Designing a minibinder against a JAB domain-containing protein

The target is a JAB domain-containing protein from Alphaproteobacteria.

Target sequence: MSDHGDLAFRSLDDRFNVVISNSALQAMIDECAQAGRKETGGILIGSIDPSGDTAVVIEATPKPKGSGFGLFWFKRSPTGLKQLLAERWNKGQHYLGEWHFHPGGSPEPSGSDYHTMEKIAADQRYQAHEPILIIMGGKPPERWQVSVTVMPIGESPHRLVTME

Starting binder sequence: RFKETLLRALKAQLGIITDFPTKEEREELYRILSLADKGKAEEATEEEVAKAQELVQKYMKEYLASQ

The two are predicted to dock like this:
């Protein structure tokens, strides 16, 4: 049932709560369906409540046109990313992390995914010390799974579990 | 908690906003939002963070509308 359409996740230690809005979820499903057997992905944009407990993913961007096969496109077009983020600040939204697609595969992060997110957590340009990684697997739109991982700088990854 | 990310994001936005009504408001926002840089993000109360978030968003909208 999709009354709300949002997906909620939490870390086992209850330190991190992530809500994927229906609009962001649908955008990822649509982008992956268009990509078919190809990798794709983008950045996560949204807001964090004042307690710091919950991040709401409001937008998941598609792959920038003309970009290569790399999973972290902001490094290939930093000016375009800067302008996008400035435009979202008008809505009180900011960078939360990255997402990408494992075509026909598991939604589990690879070792290289973890390594890249560690670099993002340390990247002074974004000041995102607890970046979120969302990975979609399967064959959207018919069959898909998502994983949500939070990567606090200096800590082991926190794989989040679905909330009921 | 995501509080470090939130405070750092708001501080980055504050650095762009040039047209605050008073120096006192800017200094208070800067004090709260700089707690993350000092490893003291948890010292910011939920009320202080909510106020800072509201004000930064308000001033960002005004700044962008004036461009």
């Amino acid at each position: 049932m999709s009354d709300h359409g949002d997906l909620a996740f939490r870390s086992l230690d209850d330190r991190f709560n992530v809500v994927i809005s229906n609009s962001a979820l649908q955008a990822m499903i649509d982008e992956c369906a268009q990509a078919g057997r190809k990798e794709t992905g983008g950045i996560l944009i949204g807001s964090i409540d004042p307690s710091g407990d919950t991040a709401v993913v409001i937008e998941a961007t598609p792959k920038p046109k003309g970009s290569g096969f790399g999973l972290f496109w902001f490094k290939r077009s930093p000016t375009g990313l800067k302008q996008l983020l400035a435009e979202r600040w008008n809505k009180g939204q900011h960078y939360l992390g990255e997402w990408h697609f494992h075509p026909g595969g598991s939604p589990e992060p690879s070792g290289s995914d973890y390594h890249t997110m560690e670099k993002i957590a340390a990247d002074q340009r974004y000041q995102a010390h607890e970046p979120i990684l969302i990975i979609m697997g399967g064959k959207p739109p018919e069959r898909w799974q998502v994983s949500v991982t939070v990567m606090p700088i200096g800590e082991s990854p926190h794989r989040l579990v679905t909330m009921e | 908690r995501f509080k470090e990310t939130l405070l750092r994001a708001l501080k980055a936005q504050l650095g762009i906003i040039t047209d605050f009504p008073t120096k006192e408001e800017r200094e208070e926002l800067y004090r709260i939002l700089s707690l993350a840089d000092k490893g003291k993000a948890e010292e910011a109360t939920e009320e202080e963070v909510a106020k800072a978030q509201e004000l930064v968003q308000k001033y960002m909208k005004e700044y962008l509308a004036s461009q």

Every structure and every effect on binding described here comes from computation, and none has been measured.

1. What does E4L, near the beginning of the binder's first helix, do to the starting design? Computed binding goes down. The original glutamate hydrogen-bonds to target H129, although it also lies near the like charge of target E130. Leucine removes that charge and rests against H129, but its side chain cannot hydrogen-bond, which may be the cost. Smaller contacts shift elsewhere too. The starting design remains the reference, the best design so far and the basis for the next trial.

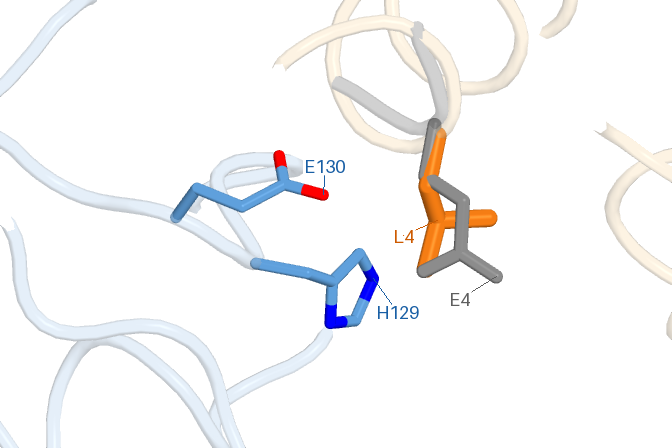
E4L beside target H129 and E130, with the old side chain in gray, the new one in orange and target residues in blue, as in all the close-ups. In every panel, a dashed line is a polar contact in that particular model; some don't hold up in repeat predictions, and the text doesn't count them.

2. How does the binder respond to A9T, further along the same helix? Predicted affinity is higher. Alanine and threonine both pack against H94 on a target strand, so no new partner explains the gain. The somewhat larger threonine may simply fill the space better. A9T is carried forward in the new reference.

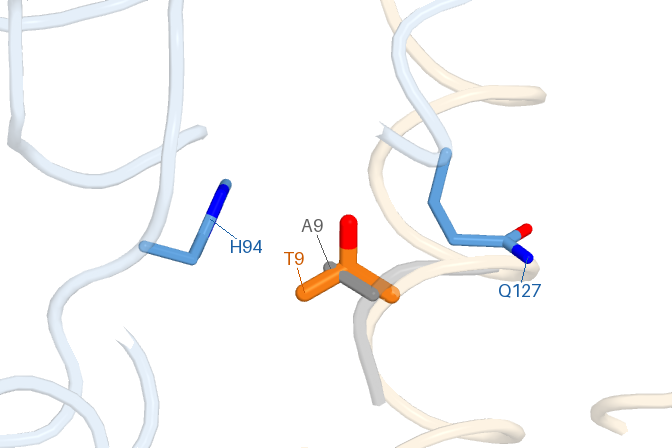
A9T with target H94 and Q127.

3. What happens when E4L and L6I in the first helix are combined with V49I in the third? The predicted effect is strongly negative, and the complex can no longer be modelled reliably. In the reference, binder L6 lies against target I48 and binder V49 against target P50. E4L was unfavorable alone, and the isoleucines might add a poor fit, but their shares cannot be separated. All three are dropped.

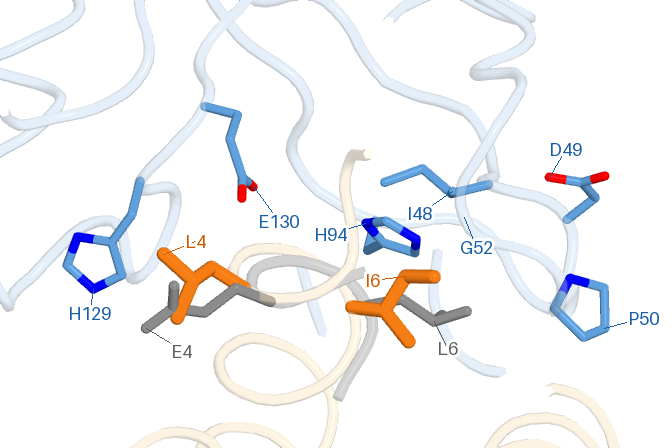
E4L and L6I with target I48, D49, P50, G52, H94, H129 and E130.

4. What about I16E, in the binder's first helix? Computed binding falls sharply. Isoleucine lies against W89 on a target helix, and glutamate still does, while binder R8 loses touch with target Q127. A charged side chain is a less natural partner for an aromatic ring, but these modest contact changes do not explain so large a drop. The reference stays as it is.

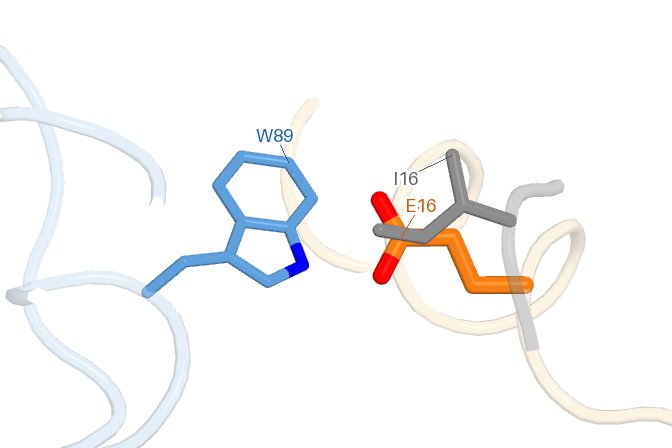
I16E beside target W89.

5. How do F2Y, E4S and L64I fare together? The set is predicted to be very harmful. Binder F2, in the opening loop, fits a largely hydrophobic pocket formed by target F16, V18, I48, T54, A55, E130, I132 and V150. Tyrosine hydrogen-bonds to the backbone of target N17 but loses V18, I132 and V150. Binder S4 only grazes target H129 and E130, binder T5 loses some of its hydrogen bonding to E130, and binder I64 keeps the contact with target N90. A poorer fit in the pocket is a plausible cause, though this trial cannot isolate it. None of the mutations is kept.

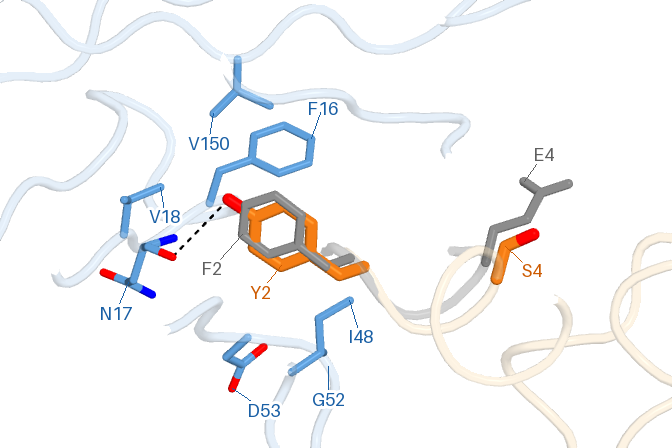
F2Y and E4S with target F16, N17, V18, I48, G52, D53 and V150.

6. What follows from T45I in a binder loop, together with Q53E and Q57L in the third helix? Predicted affinity is lower. Position 45 has no lasting contact with the target in either form, and position 57 touches target G92 in both. The clearest change is at binder Q53, whose hydrogen bond to the backbone of target I48 disappears. Glutamate lacks the amide that can donate to a backbone carbonyl, so this may contribute to the decline. The reference is unchanged.

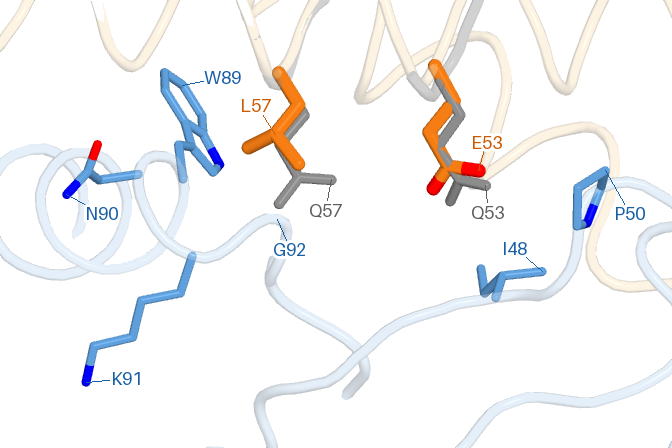
Q57L and Q53E with target I48, P50, W89, N90, K91 and G92.

7. What is the effect of A12I in the first helix? It is predicted to be harmless, with no clear gain. Binder A12 touches target Q127, and the longer isoleucine reaches target W89 as well. Binder R8 gains a hydrogen bond to Q127, while binder E4 loses its bond to target H129. These changes may cancel, a reminder that an added contact need not improve a design. Alanine stays.

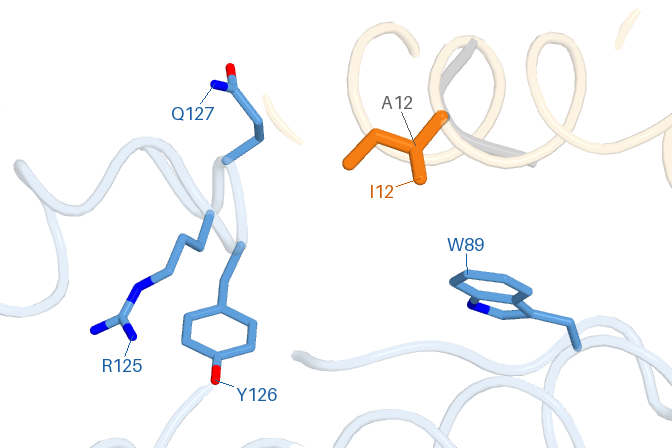
A12I with target W89, R125, Y126 and Q127.

8. Where do R1F, R8Q and A12V take the design? Computed binding goes down. Binder R1 forms a salt bridge with target D53 and a backbone hydrogen bond with target R15. Phenylalanine lies against the same residues but makes neither bond. Binder Q8 keeps target H129 and gives up Q127, and binder V12 trades Q127 for W89. Losing the charge pair or the contacts with Q127 could each matter, and the set is discarded.

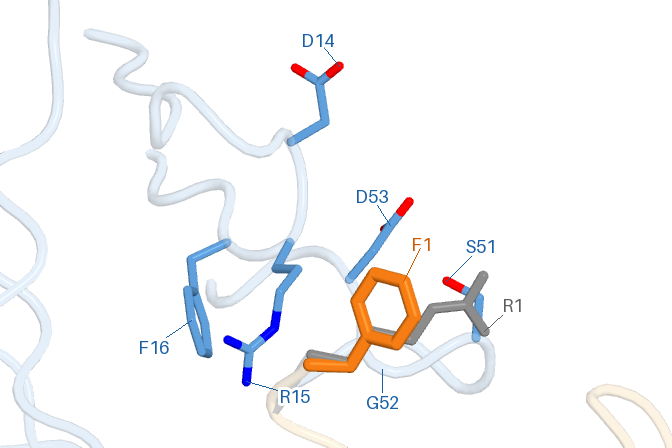
R1F with target D14, R15, F16, S51, G52 and D53.

9. What comes of L6M and A12S in the first helix, with K61N in the third? Predicted affinity is far lower, and the model finds no dependable placement for the binder. The original residues touch target I48, Q127 and N90, respectively. With no reliable new contacts to inspect, the cause stays open. Both this trial and trial 3 replace L6, which invites caution there without proving it responsible. The reference stands.

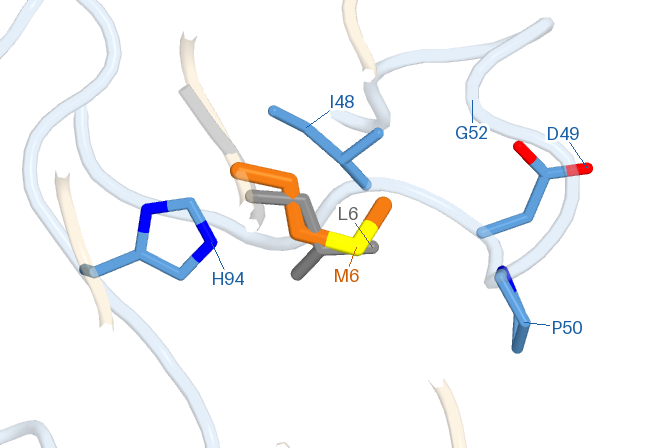
L6M with target I48, D49, P50, G52 and H94.

10. What does Q57E do in the binder's third helix? Computed binding is about the same. Glutamine and glutamate are close in shape, and both rest against G92 in a target loop. The contact seems indifferent to the added charge. With nothing gained, the reference keeps Q57.

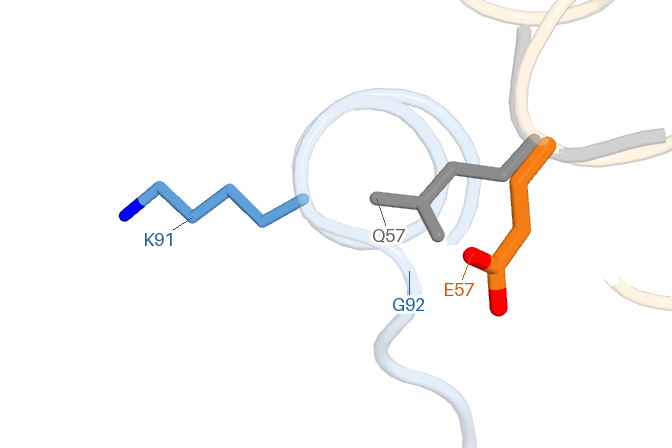
Q57E with target K91 and G92.

11. How does the binder's opening loop respond to F2R? The predicted effect is strongly negative, and no trustworthy bound arrangement emerges. Arginine replaces the ring that sat among target F16, V18, I48, I132 and V150 with a flexible, charged side chain. Burying a charge among hydrophobic residues is costly, which probably explains the result even with the acidic target E130 nearby. F2 stays.

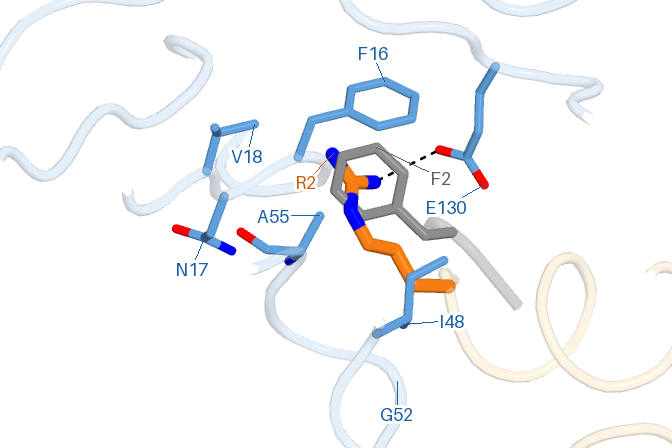
F2R with target F16, N17, V18, I48, G52, A55 and E130.

12. And what does F2L do at the same position? Computed binding again drops steeply. Leucine keeps the backbone hydrogen bond to target G52 and still touches F16, I48, A55 and E130, but it no longer reaches V18, T54, I132 or V150. Since this is a single mutation, it suggests that hydrophobic character is not enough and that the pocket needs the size and shape of the phenyl ring. The reference keeps F2.

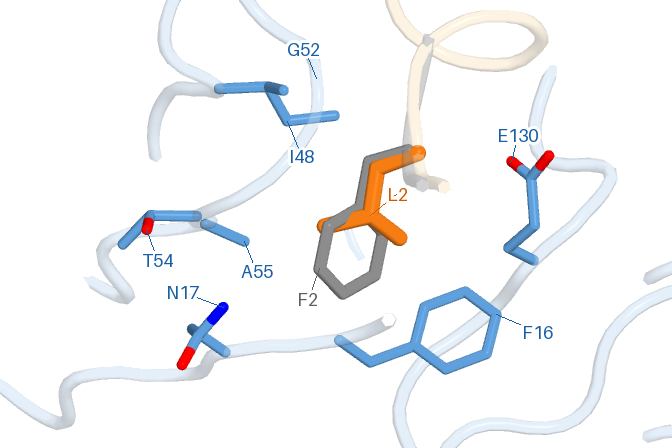
F2L with target F16, N17, I48, G52, T54, A55 and E130.

13. What happens with E4S on its own? The mutation is predicted to be helpful. Serine keeps the hydrogen bond to target H129, packs against that residue, and removes the negative charge near target E130. Binder R8 also gains a hydrogen bond to target Q127. Leucine removed the charge too but lost the bond to H129, so the benefit likely comes from easing the repulsion while keeping that bond. This also suggests that serine itself was not the main problem in trial 5. E4S joins A9T in the reference.

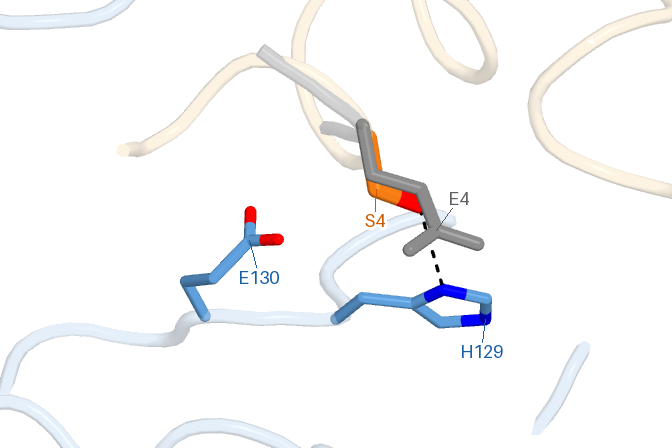
E4S with target H129 and E130.

14. How does the new reference take R1Y, F2V and S4N? Predicted affinity is much lower, and the binder's position on the target becomes uncertain. Tyrosine cannot form the salt bridge that binder R1 makes with target D53, valine is even smaller than the leucine tried in the pocket, and asparagine alters the partner of target H129. The earlier results at position 2 make F2V a likely contributor, but it is not tested alone. All three are set aside.

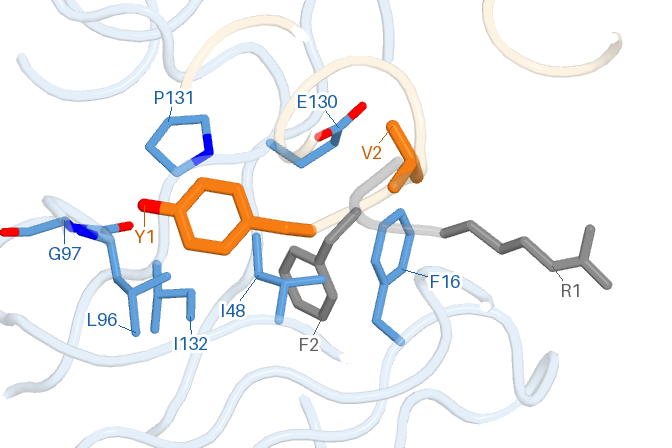
F2V and R1Y, with the variant laid onto the earlier design's pose, beside target F16, I48, L96, G97, E130, P131 and I132.

15. What is the result of L6A and Q13R in the first helix, plus E46A in the third? The predicted effect is negative. Binder R13 keeps the contact with target W89, reaches G92 and hydrogen-bonds to the backbone of Q93, while binder Q57 loses G92. Binder A6 still touches target I48, and binder A46 still touches target P50 and S51. The alanines offer less surface, which may outweigh the new bond, though arginine could also be at fault. The reference does not change.

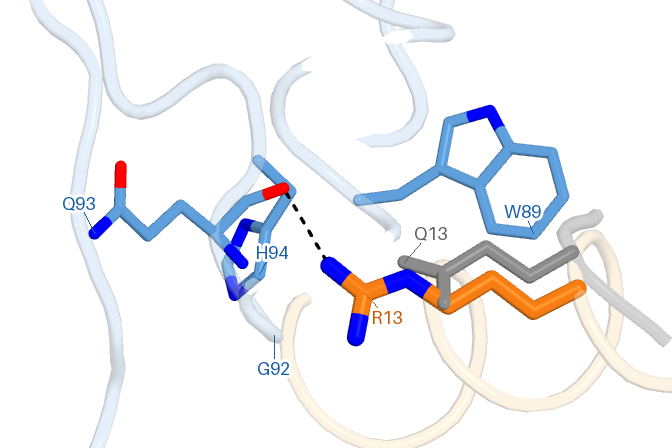
Q13R with target W89, G92, Q93 and H94.

16. What do G15E and I16E in the first helix do alongside Y30F in the second? Computed binding goes up. Binder positions 15 and 30 make no persistent contact with the target before or after, and E16 rests on target W89 as isoleucine did, so the contacts do not explain the gain. Replacing glycine may steady the helix, and Y30F may alter the binder's internal packing. I16E was predicted to be very harmful in trial 4, so its effect may depend on these companions or on the S4 now present. All three enter the reference, with no credit assignable to any one.

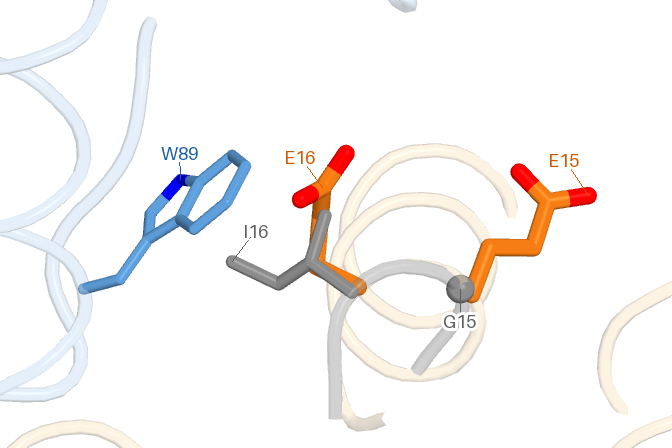
I16E and G15E beside target W89.

17. What does S4F do in the binder's first helix? It is predicted to be very harmful. Phenylalanine packs against target H129, and its backbone hydrogen-bonds to target E130, but serine's bond to H129 is gone, as is the bond from binder R8 to target Q127. Together with E4L, this suggests that a bulky hydrophobic side chain is a poor substitute for a polar one here. S4 is retained.

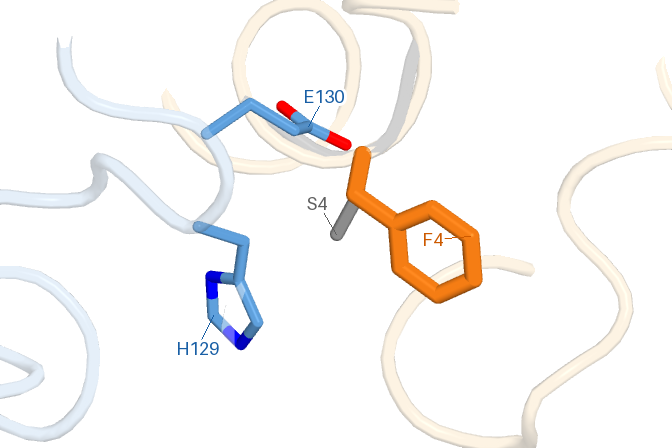
S4F with target H129 and E130.

The best design overall is the reference from trial 16, carrying E4S, A9T, G15E, I16E and Y30F. Its predicted affinity is far higher than that of the starting design, and its interface is modelled with confidence.

Final binder sequence: RFKSTLLRTLKAQLEEITDFPTKEEREELFRILSLADKGKAEEATEEEVAKAQELVQKYMKEYLASQ

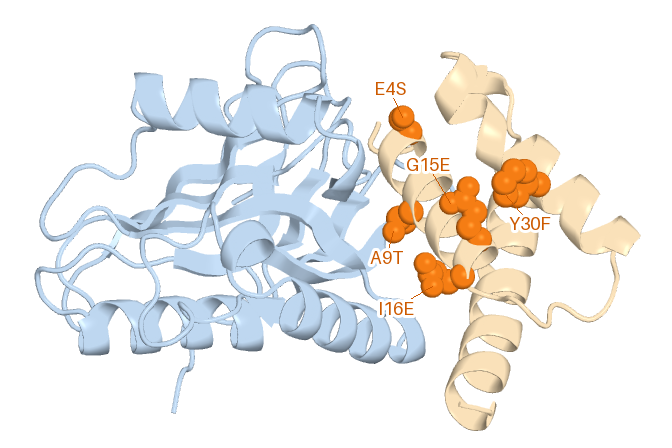
The whole final complex, with the target in pale blue, the binder in pale orange and the side chains that differ from the start as orange spheres.

For this target, the predictions favor phenylalanine at binder position 2 above all, filling the pocket lined by target F16, V18, I48, I132 and V150. Beside it they favor a small, neutral hydrogen-bonding residue at position 4, facing target H129, and threonine over alanine at position 9, against target H94. Binder T5 hydrogen-bonds to target H129 and E130 and is never varied.

With less certainty, because they change only in combinations, the predictions favor keeping binder R1 paired with target D53, L6 against target I48, R8 reaching target Q127 and H129, and Q53 bonded to the backbone of target I48. The rest of the interface comes from binder Q13, E16 and M60 around target W89, binder E46, V49 and A50 on target P50, and binder K61 and L64 on target N90. Binder positions 12 and 57 tolerate isoleucine and glutamate, respectively, without benefit.

The predictions argue against smaller or charged side chains at position 2, and probably tyrosine too. They also disfavor bulky hydrophobic residues at position 4, and glutamate at position 16 without the mutations that accompany it in the final design.